Side-chain substitutions in a minibinder against a DUF1311 protein

The target is a DUF1311 domain-containing protein from Pseudomonadota.

Target sequence: MKRFIPVLFCLLAVPAQALDCRQASSTPDIEQCARMTQEKTEQQLNTVYRRVLKQVEAVSANPETEEQGALKKNFIEAQRLWVKFREADCRNVYSYWSGGTIRGTMYLGCMQSRAEQRIKELQQFVENQ

Starting binder sequence: MLQYPINLVENMFKNSGLSKLQMLRILYPLLKEMFKDSKDDEMKEEVKKAMEIVKKLIEKESQ

Modelled complex:
Amino acid sequence: MKRFIPVLFCLLAVPAQALDCRQASSTPDIEQCARMTQEKTEQQLNTVYRRVLKQVEAVSANPETEEQGALKKNFIEAQRLWVKFREADCRNVYSYWSGGTIRGTMYLGCMQSRAEQRIKELQQFVENQ
Amino acid sequence: MLQYPINLVENMFKNSGLSKLQMLRILYPLLKEMFKDSKDDEMKEEVKKAMEIVKKLIEKESQ
Repeated sequence: MKRFIPVLFCLLAVPAQALDCRQASSTPDIEQCARMTQEKTEQQLNTVYRRVLKQVEAVSANPETEEQGALKKNFIEAQRLWVKFREADCRNVYSYWSGGTIRGTMYLGCMQSRAEQRIKELQQFVENQ
Repeated sequence: MLQYPINLVENMFKNSGLSKLQMLRILYPLLKEMFKDSKDDEMKEEVKKAMEIVKKLIEKESQ
């Protein structure tokens, strides 16, 4: 009654291959590349948000009205609600495609598209001043 | 729903230095998987049309 568990453990622990996204051809590799790209877009979204928030903070720090004084808090809450909305919305996409191998790719595409749209909305807020 | 795989690969194209041909060769297998997983006949037909277009573009770009 001797079992070699190390062999099974090694198979489960196979590291990600050196991924060349220019040559990605399997669904798992394409999805991994898509995750990396989505992470870059998420970093851009955070950078844009922080830049706009800094301008919003300046208004709330020297308010001419009570509404301007509340602007910072309300702006942060709007972004927090948007994050929750995107998660719920893209979870619906994942659920729609559940049972299929494409579901992860569809989820990432949803998250990417929403982030790109939000970046534009945040930039527009600044540019319209 | 076709926008999601398309936007994802287009973003990879813009951010990773992919050529147009590389982009199309990544998109085609995603659309093929989407076709397999689609349960709605209208969605299957839309995905099939997109796959035919992408296949034709691959052939054109490959010479």

All structures and binding effects here are calculated, and only experiments could confirm them.

Round 1. What do D37E and K39Y do to the starting binder, the first parent?

Prediction: Computed binding goes down. Binder D37, in helix 2, sits against target W97, G100 and I102 and hydrogen-bonds to the backbone of T101 and I102. Glutamate keeps all this and adds a bond to T101, though binder E33 stops resting on that residue. Loop position 39 only grazes the target either way. These contacts do not clearly explain the drop, and the parent stays.

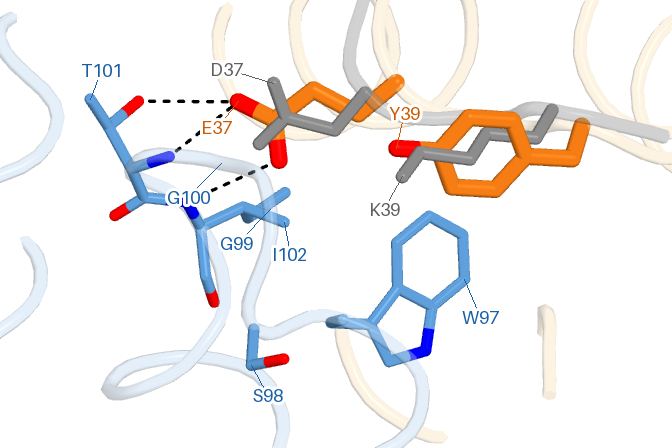
D37E and K39Y near target W97 to I102, with old side chains gray, new ones orange and target residues blue. In every panel, a dashed line is a polar contact in that particular model; the discussion ignores those that don't recur across predictions.

Round 2. How does the binder respond to L8R in helix 1?

Prediction: Predicted affinity is far lower. Binder L8 nestles among target A34, L108, G109 and Q112, whereas the arginine variant cannot be placed reliably. A long, charged side chain probably fits this largely nonpolar patch poorly. L8 is kept.

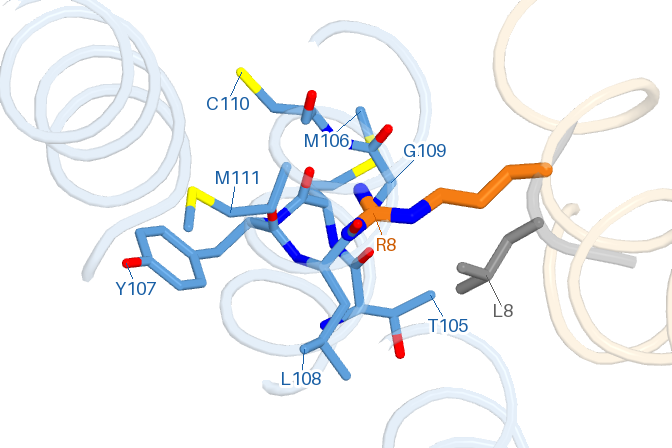
L8R, with the variant laid onto the parent's pose, beside target T105 to M111.

Round 3. What follows from Q22Y and I26F, both in helix 2?

Prediction: The pair is computed to be strongly unfavorable. Binder Q22 lies against target R22 and hydrogen-bonds to its backbone, while tyrosine hardly reaches it. F26 still meets target I30, but binder L8, E33 and S38 lose contacts elsewhere. The rings may disturb how the binder sits, although neither is tested alone. Both are dropped.

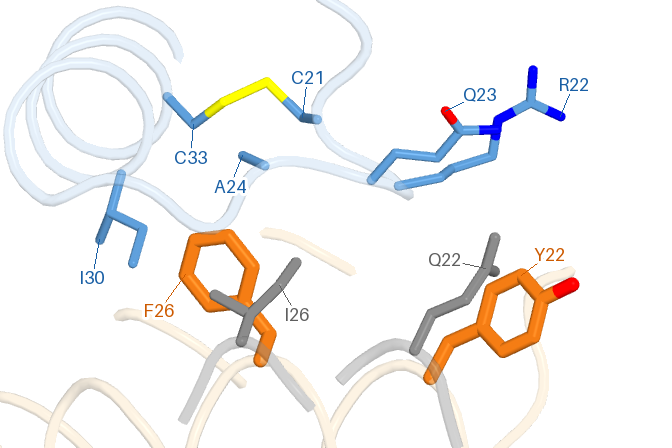
Q22Y and I26F near target C21, R22, I30 and C33.

Round 4. What happens with L18I in a loop and L30Y in helix 2?

Prediction: Computed binding falls sharply. In the parent, L18 touches target R22, and L30 touches target I30 and T105. The variant has no dependable placement. Tyrosine may be too bulky for the space leucine fills, but the loop substitution could also be responsible. The parent is retained.

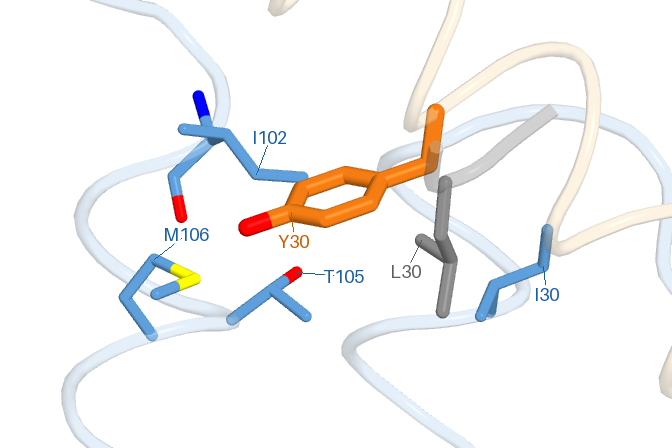
L30Y, overlaid on the parent's pose, with target I30, I102, T105 and M106.

Round 5. What does D37L do on its own?

Prediction: The predicted effect is negative. Leucine lies against target W97, G99 and G100, but its side chain cannot accept hydrogen bonds from the backbone of T101 and I102. Binder L18, L30 and S38 also lose contacts, while N7 gains a bond to target E116. The missing backbone bonds plausibly matter, yet round 1 suggests that keeping them is no guarantee. D37 remains.

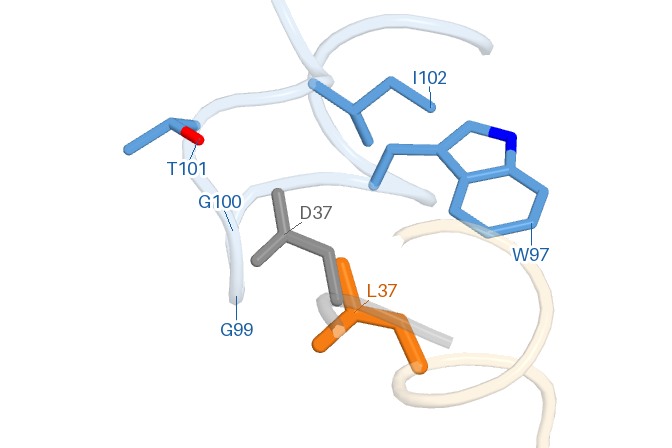
D37L beside target W97, G99, G100, T101 and I102.

Round 6. How do the loop substitutions M1V and S38I fare?

Prediction: They lower predicted affinity greatly. Binder M1 reaches target Y96, W97 and M106, and binder S38 also touches W97. The variant's position is too uncertain to read contacts from. Valine may lack methionine's reach, or isoleucine may crowd the tryptophan. Neither is carried forward.

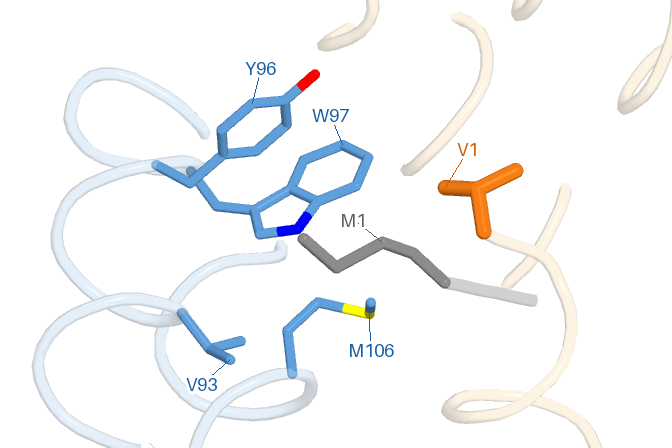
M1V with target V93, Y96, W97 and M106.

Round 7. What is the effect of M12F in helix 1 together with S38D?

Prediction: The predicted effect is strongly negative. The parent's M12 contacts target C33 and its S38 contacts target W97, but the variant yields no trustworthy complex. A rigid ring replacing a flexible chain could be at fault, as could a new charge beside tryptophan. The parent stands.

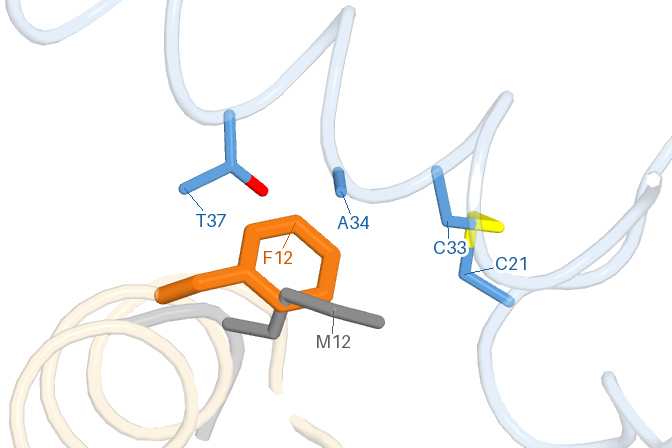
M12F, superimposed on the parent's pose, near target C21, C33, A34 and T37.

Round 8. What comes of making Q22E and E33Q in helix 2?

Prediction: Computed binding goes up. Binder E22 trades a hydrogen bond with the backbone of target R22 for a salt bridge with its positive side chain. Q33 gives up the hydrogen bond to target T101, stays against T101 and I102, and adds T27. Binder P29 also meets target S25. The charge pair is a plausible cause, though this round does not isolate it. Both substitutions enter the parent.

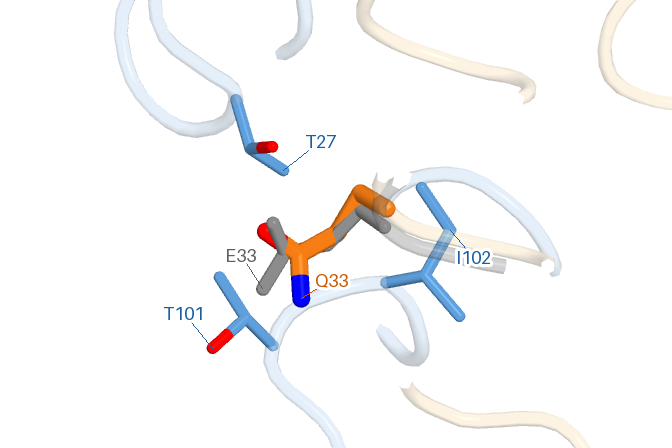
E33Q with target T27, T101 and I102.

Round 9. How does this parent respond to Y4P in helix 1 and M34F in helix 2?

Prediction: Predicted affinity is much lower. Binder Y4 spreads across target V93, M106, G109, C110 and S113, while proline holds no lasting contact. Binder M1 and L8 lose contacts too. F34 keeps target W97 and adds M106, so the lost tyrosine ring, perhaps with a distorted helix, is the likelier cause. Both are discarded.

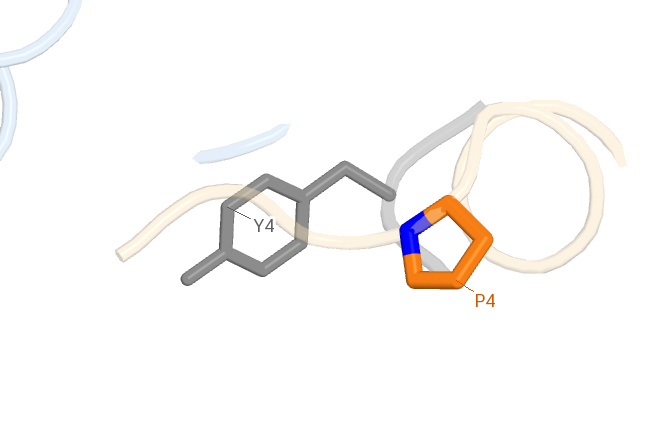
Y4P, with the old binder laid onto the new pose and no target residue near enough to draw.

Round 10. What does N11A in helix 1 do?

Prediction: It is computed to be favorable. Binder N11 hydrogen-bonds to target Q112 and E116, whereas alanine simply rests against Q112, and binder M12 loses target C33. The contacts alone do not explain the gain. Alanine may stabilize the helix, and exposed hydrogen bonds often contribute little because water competes for them. A11 joins the parent.

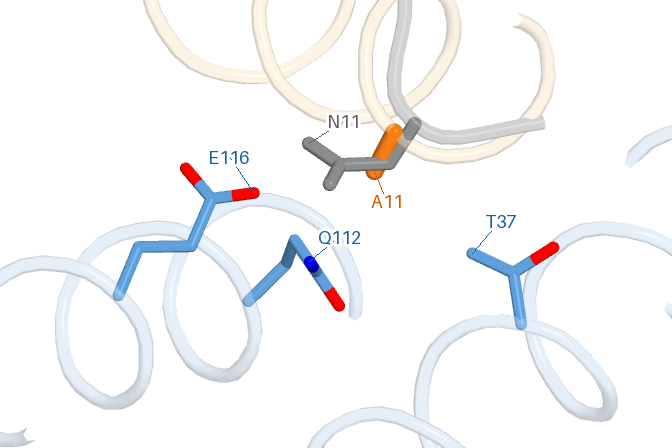
N11A beside target T37, Q112 and E116.

Round 11. What results from N15D in helix 1 combined with E22M?

Prediction: Computed binding drops. Methionine stays against target R22 but cannot form the salt bridge. Binder N15 only brushes target T37 and K40, and aspartate makes no consistent contact. Losing the charge pair would fit round 8, though N15D may contribute. The parent is unchanged.

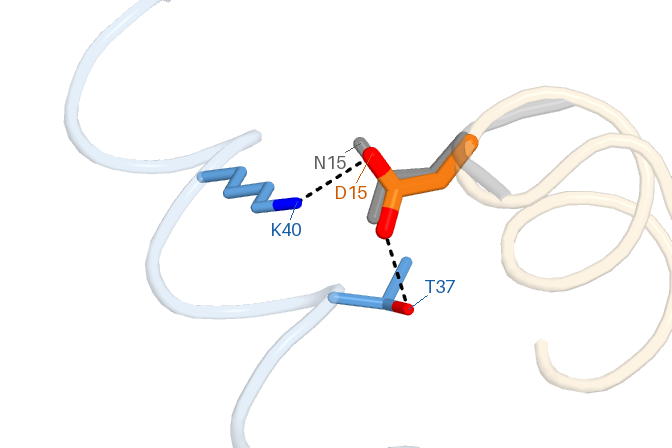
N15D near target T37 and K40.

Round 12. What about N15S alone?

Prediction: Predicted affinity is about the same. Serine forms a hydrogen bond to target T37, which asparagine only skims. That bond may merely replace one to water. The parent keeps N15.

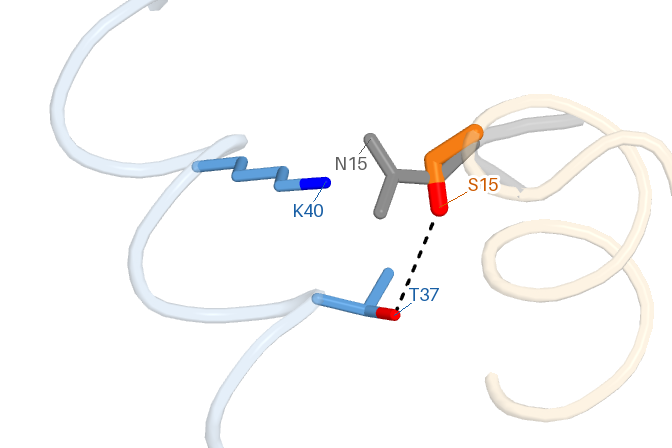
N15S near target T37 and K40.

Round 13. How do P5L and F13K, both in helix 1, affect the design?

Prediction: The predicted effect is positive. Binder P5 touches target M106, and leucine extends to T105 as well. Binder M12 regains target C33 and N15 hydrogen-bonds to target T37, while Y4 loses target V93. Position 13 has no stable target contact before or after. Leucine may offer fuller nonpolar contact and a more regular helix, but an indirect effect of K13 cannot be excluded. This variant becomes the parent.

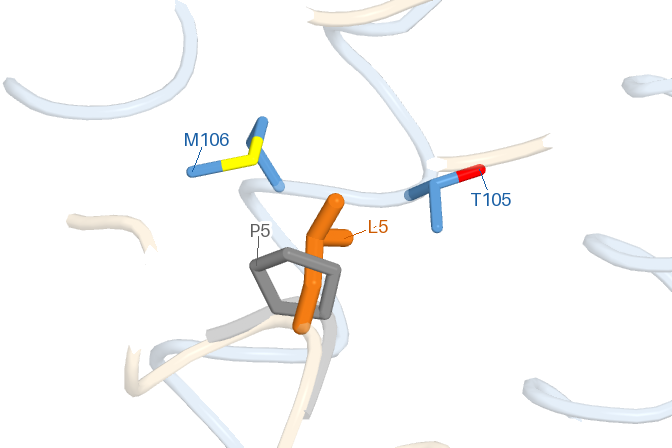
P5L with target T105 and M106.

Round 14. What does L5I change?

Prediction: Computed binding holds roughly level. Isoleucine covers target T105 and M106 as leucine does, and binder Y4 recovers target V93. The site appears to accept either nonpolar shape. L5 stays.

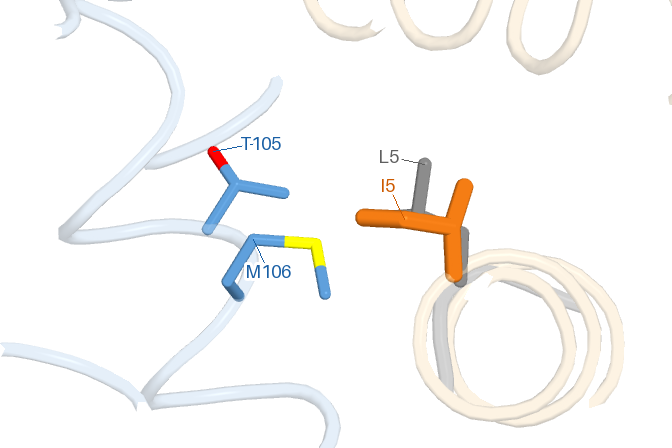
L5I with target T105 and M106.

Round 15. How does A11I compare with the parent?

Prediction: It is computed to be unfavorable. Isoleucine reaches target T37 and E116 in addition to Q112, and binder L5 and N7 gain contacts. However, binder N15 loses its hold on target T37, and M34 loses target M106. Since alanine also outperforms asparagine, the position seems to suit a small, helix-friendly residue, even when a larger one touches more. A11 is retained.

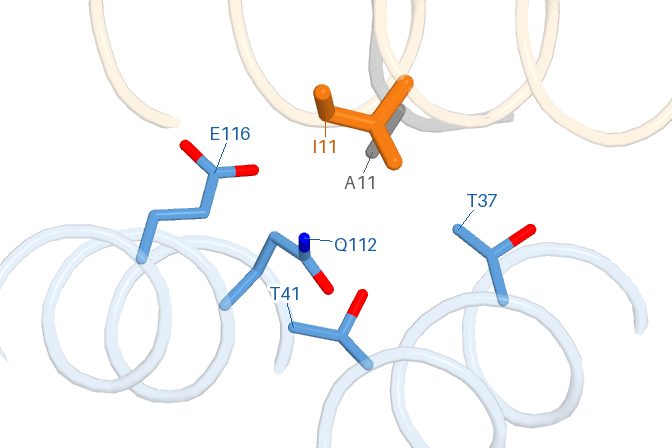
A11I among target T37, T41, Q112 and E116.

Round 16. What happens when N15S is paired with Q33E?

Prediction: The predicted effect is roughly neutral. Binder S15 still touches target T37 but hydrogen-bonds to K40 instead, and E33 restores the bond to target T101. Binder K39 and M43 pick up target Y96, while S38 leaves W97. As N15S alone is neutral in round 12, position 33 probably tolerates either residue, which points to Q22E as the source of the gain in round 8. The parent stays.

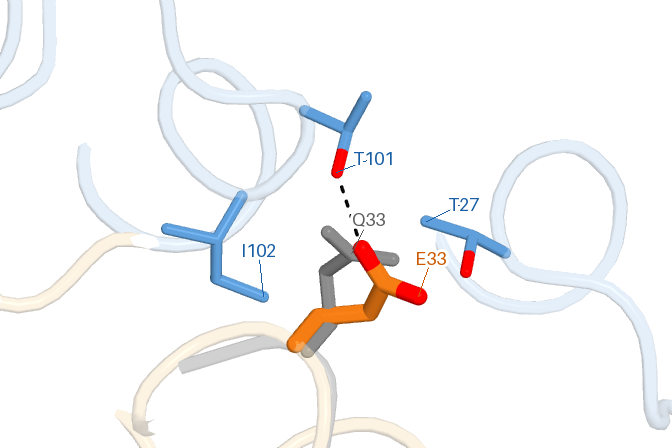
Q33E with target T27, T101 and I102.

Round 17. What do E22I and D37G do together?

Prediction: Computed binding goes far down. Isoleucine forfeits the salt bridge and scarcely meets target R22, which also loses its hydrogen bonds to the backbone of binder S16 and G17. Glycine gives up the bonds to the backbone of target T101 and I102 and only grazes W97. New contacts from binder N15 and M43 apparently cannot offset the loosening of both ends of helix 2, though each substitution's share is unknown. Neither is kept.

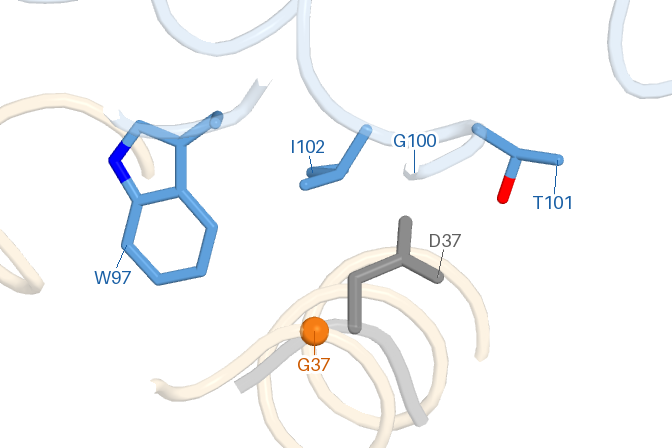
D37G beside target W97, G100, T101 and I102.

The best design overall is the parent from round 13. It carries P5L, N11A, F13K, Q22E and E33Q, its modelled interface is confident, and its predicted binding is far better than that of the start.

Final binder sequence: MLQYLINLVEAMKKNSGLSKLEMLRILYPLLKQMFKDSKDDEMKEEVKKAMEIVKKLIEKESQ

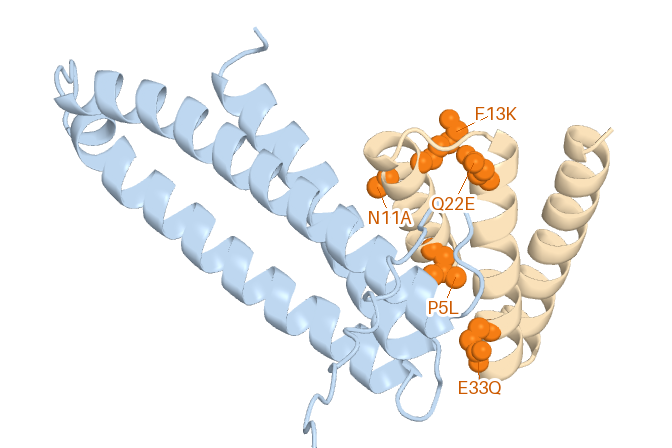
The final complex, with the target pale blue, the binder pale orange and side chains that differ from the start as orange spheres.

The predictions favor a largely nonpolar binder face along helices 1 and 2. Binder M1, Y4, a leucine or isoleucine at 5, and M34 surround target M106. Binder L8 and M12 cover the region around target A34, while I26 and L30 meet target I30. Position 11 does best with alanine among the residues tried.

Polar anchors are favored at both ends of helix 2: glutamate at binder position 22 to pair with target R22, and aspartate at 37 for the backbone of target T101 and I102. There is more freedom at binder position 15, which takes asparagine or serine, and at 33, which takes glutamine or glutamate.

The predictions argue most directly against arginine at binder position 8, isoleucine at 11 and leucine at 37. With less certainty, because the substitutions come in pairs, they also discourage replacing M1, Y4 or S38, removing the charge at 22, or putting aromatic rings at 12, 22, 26 or 30.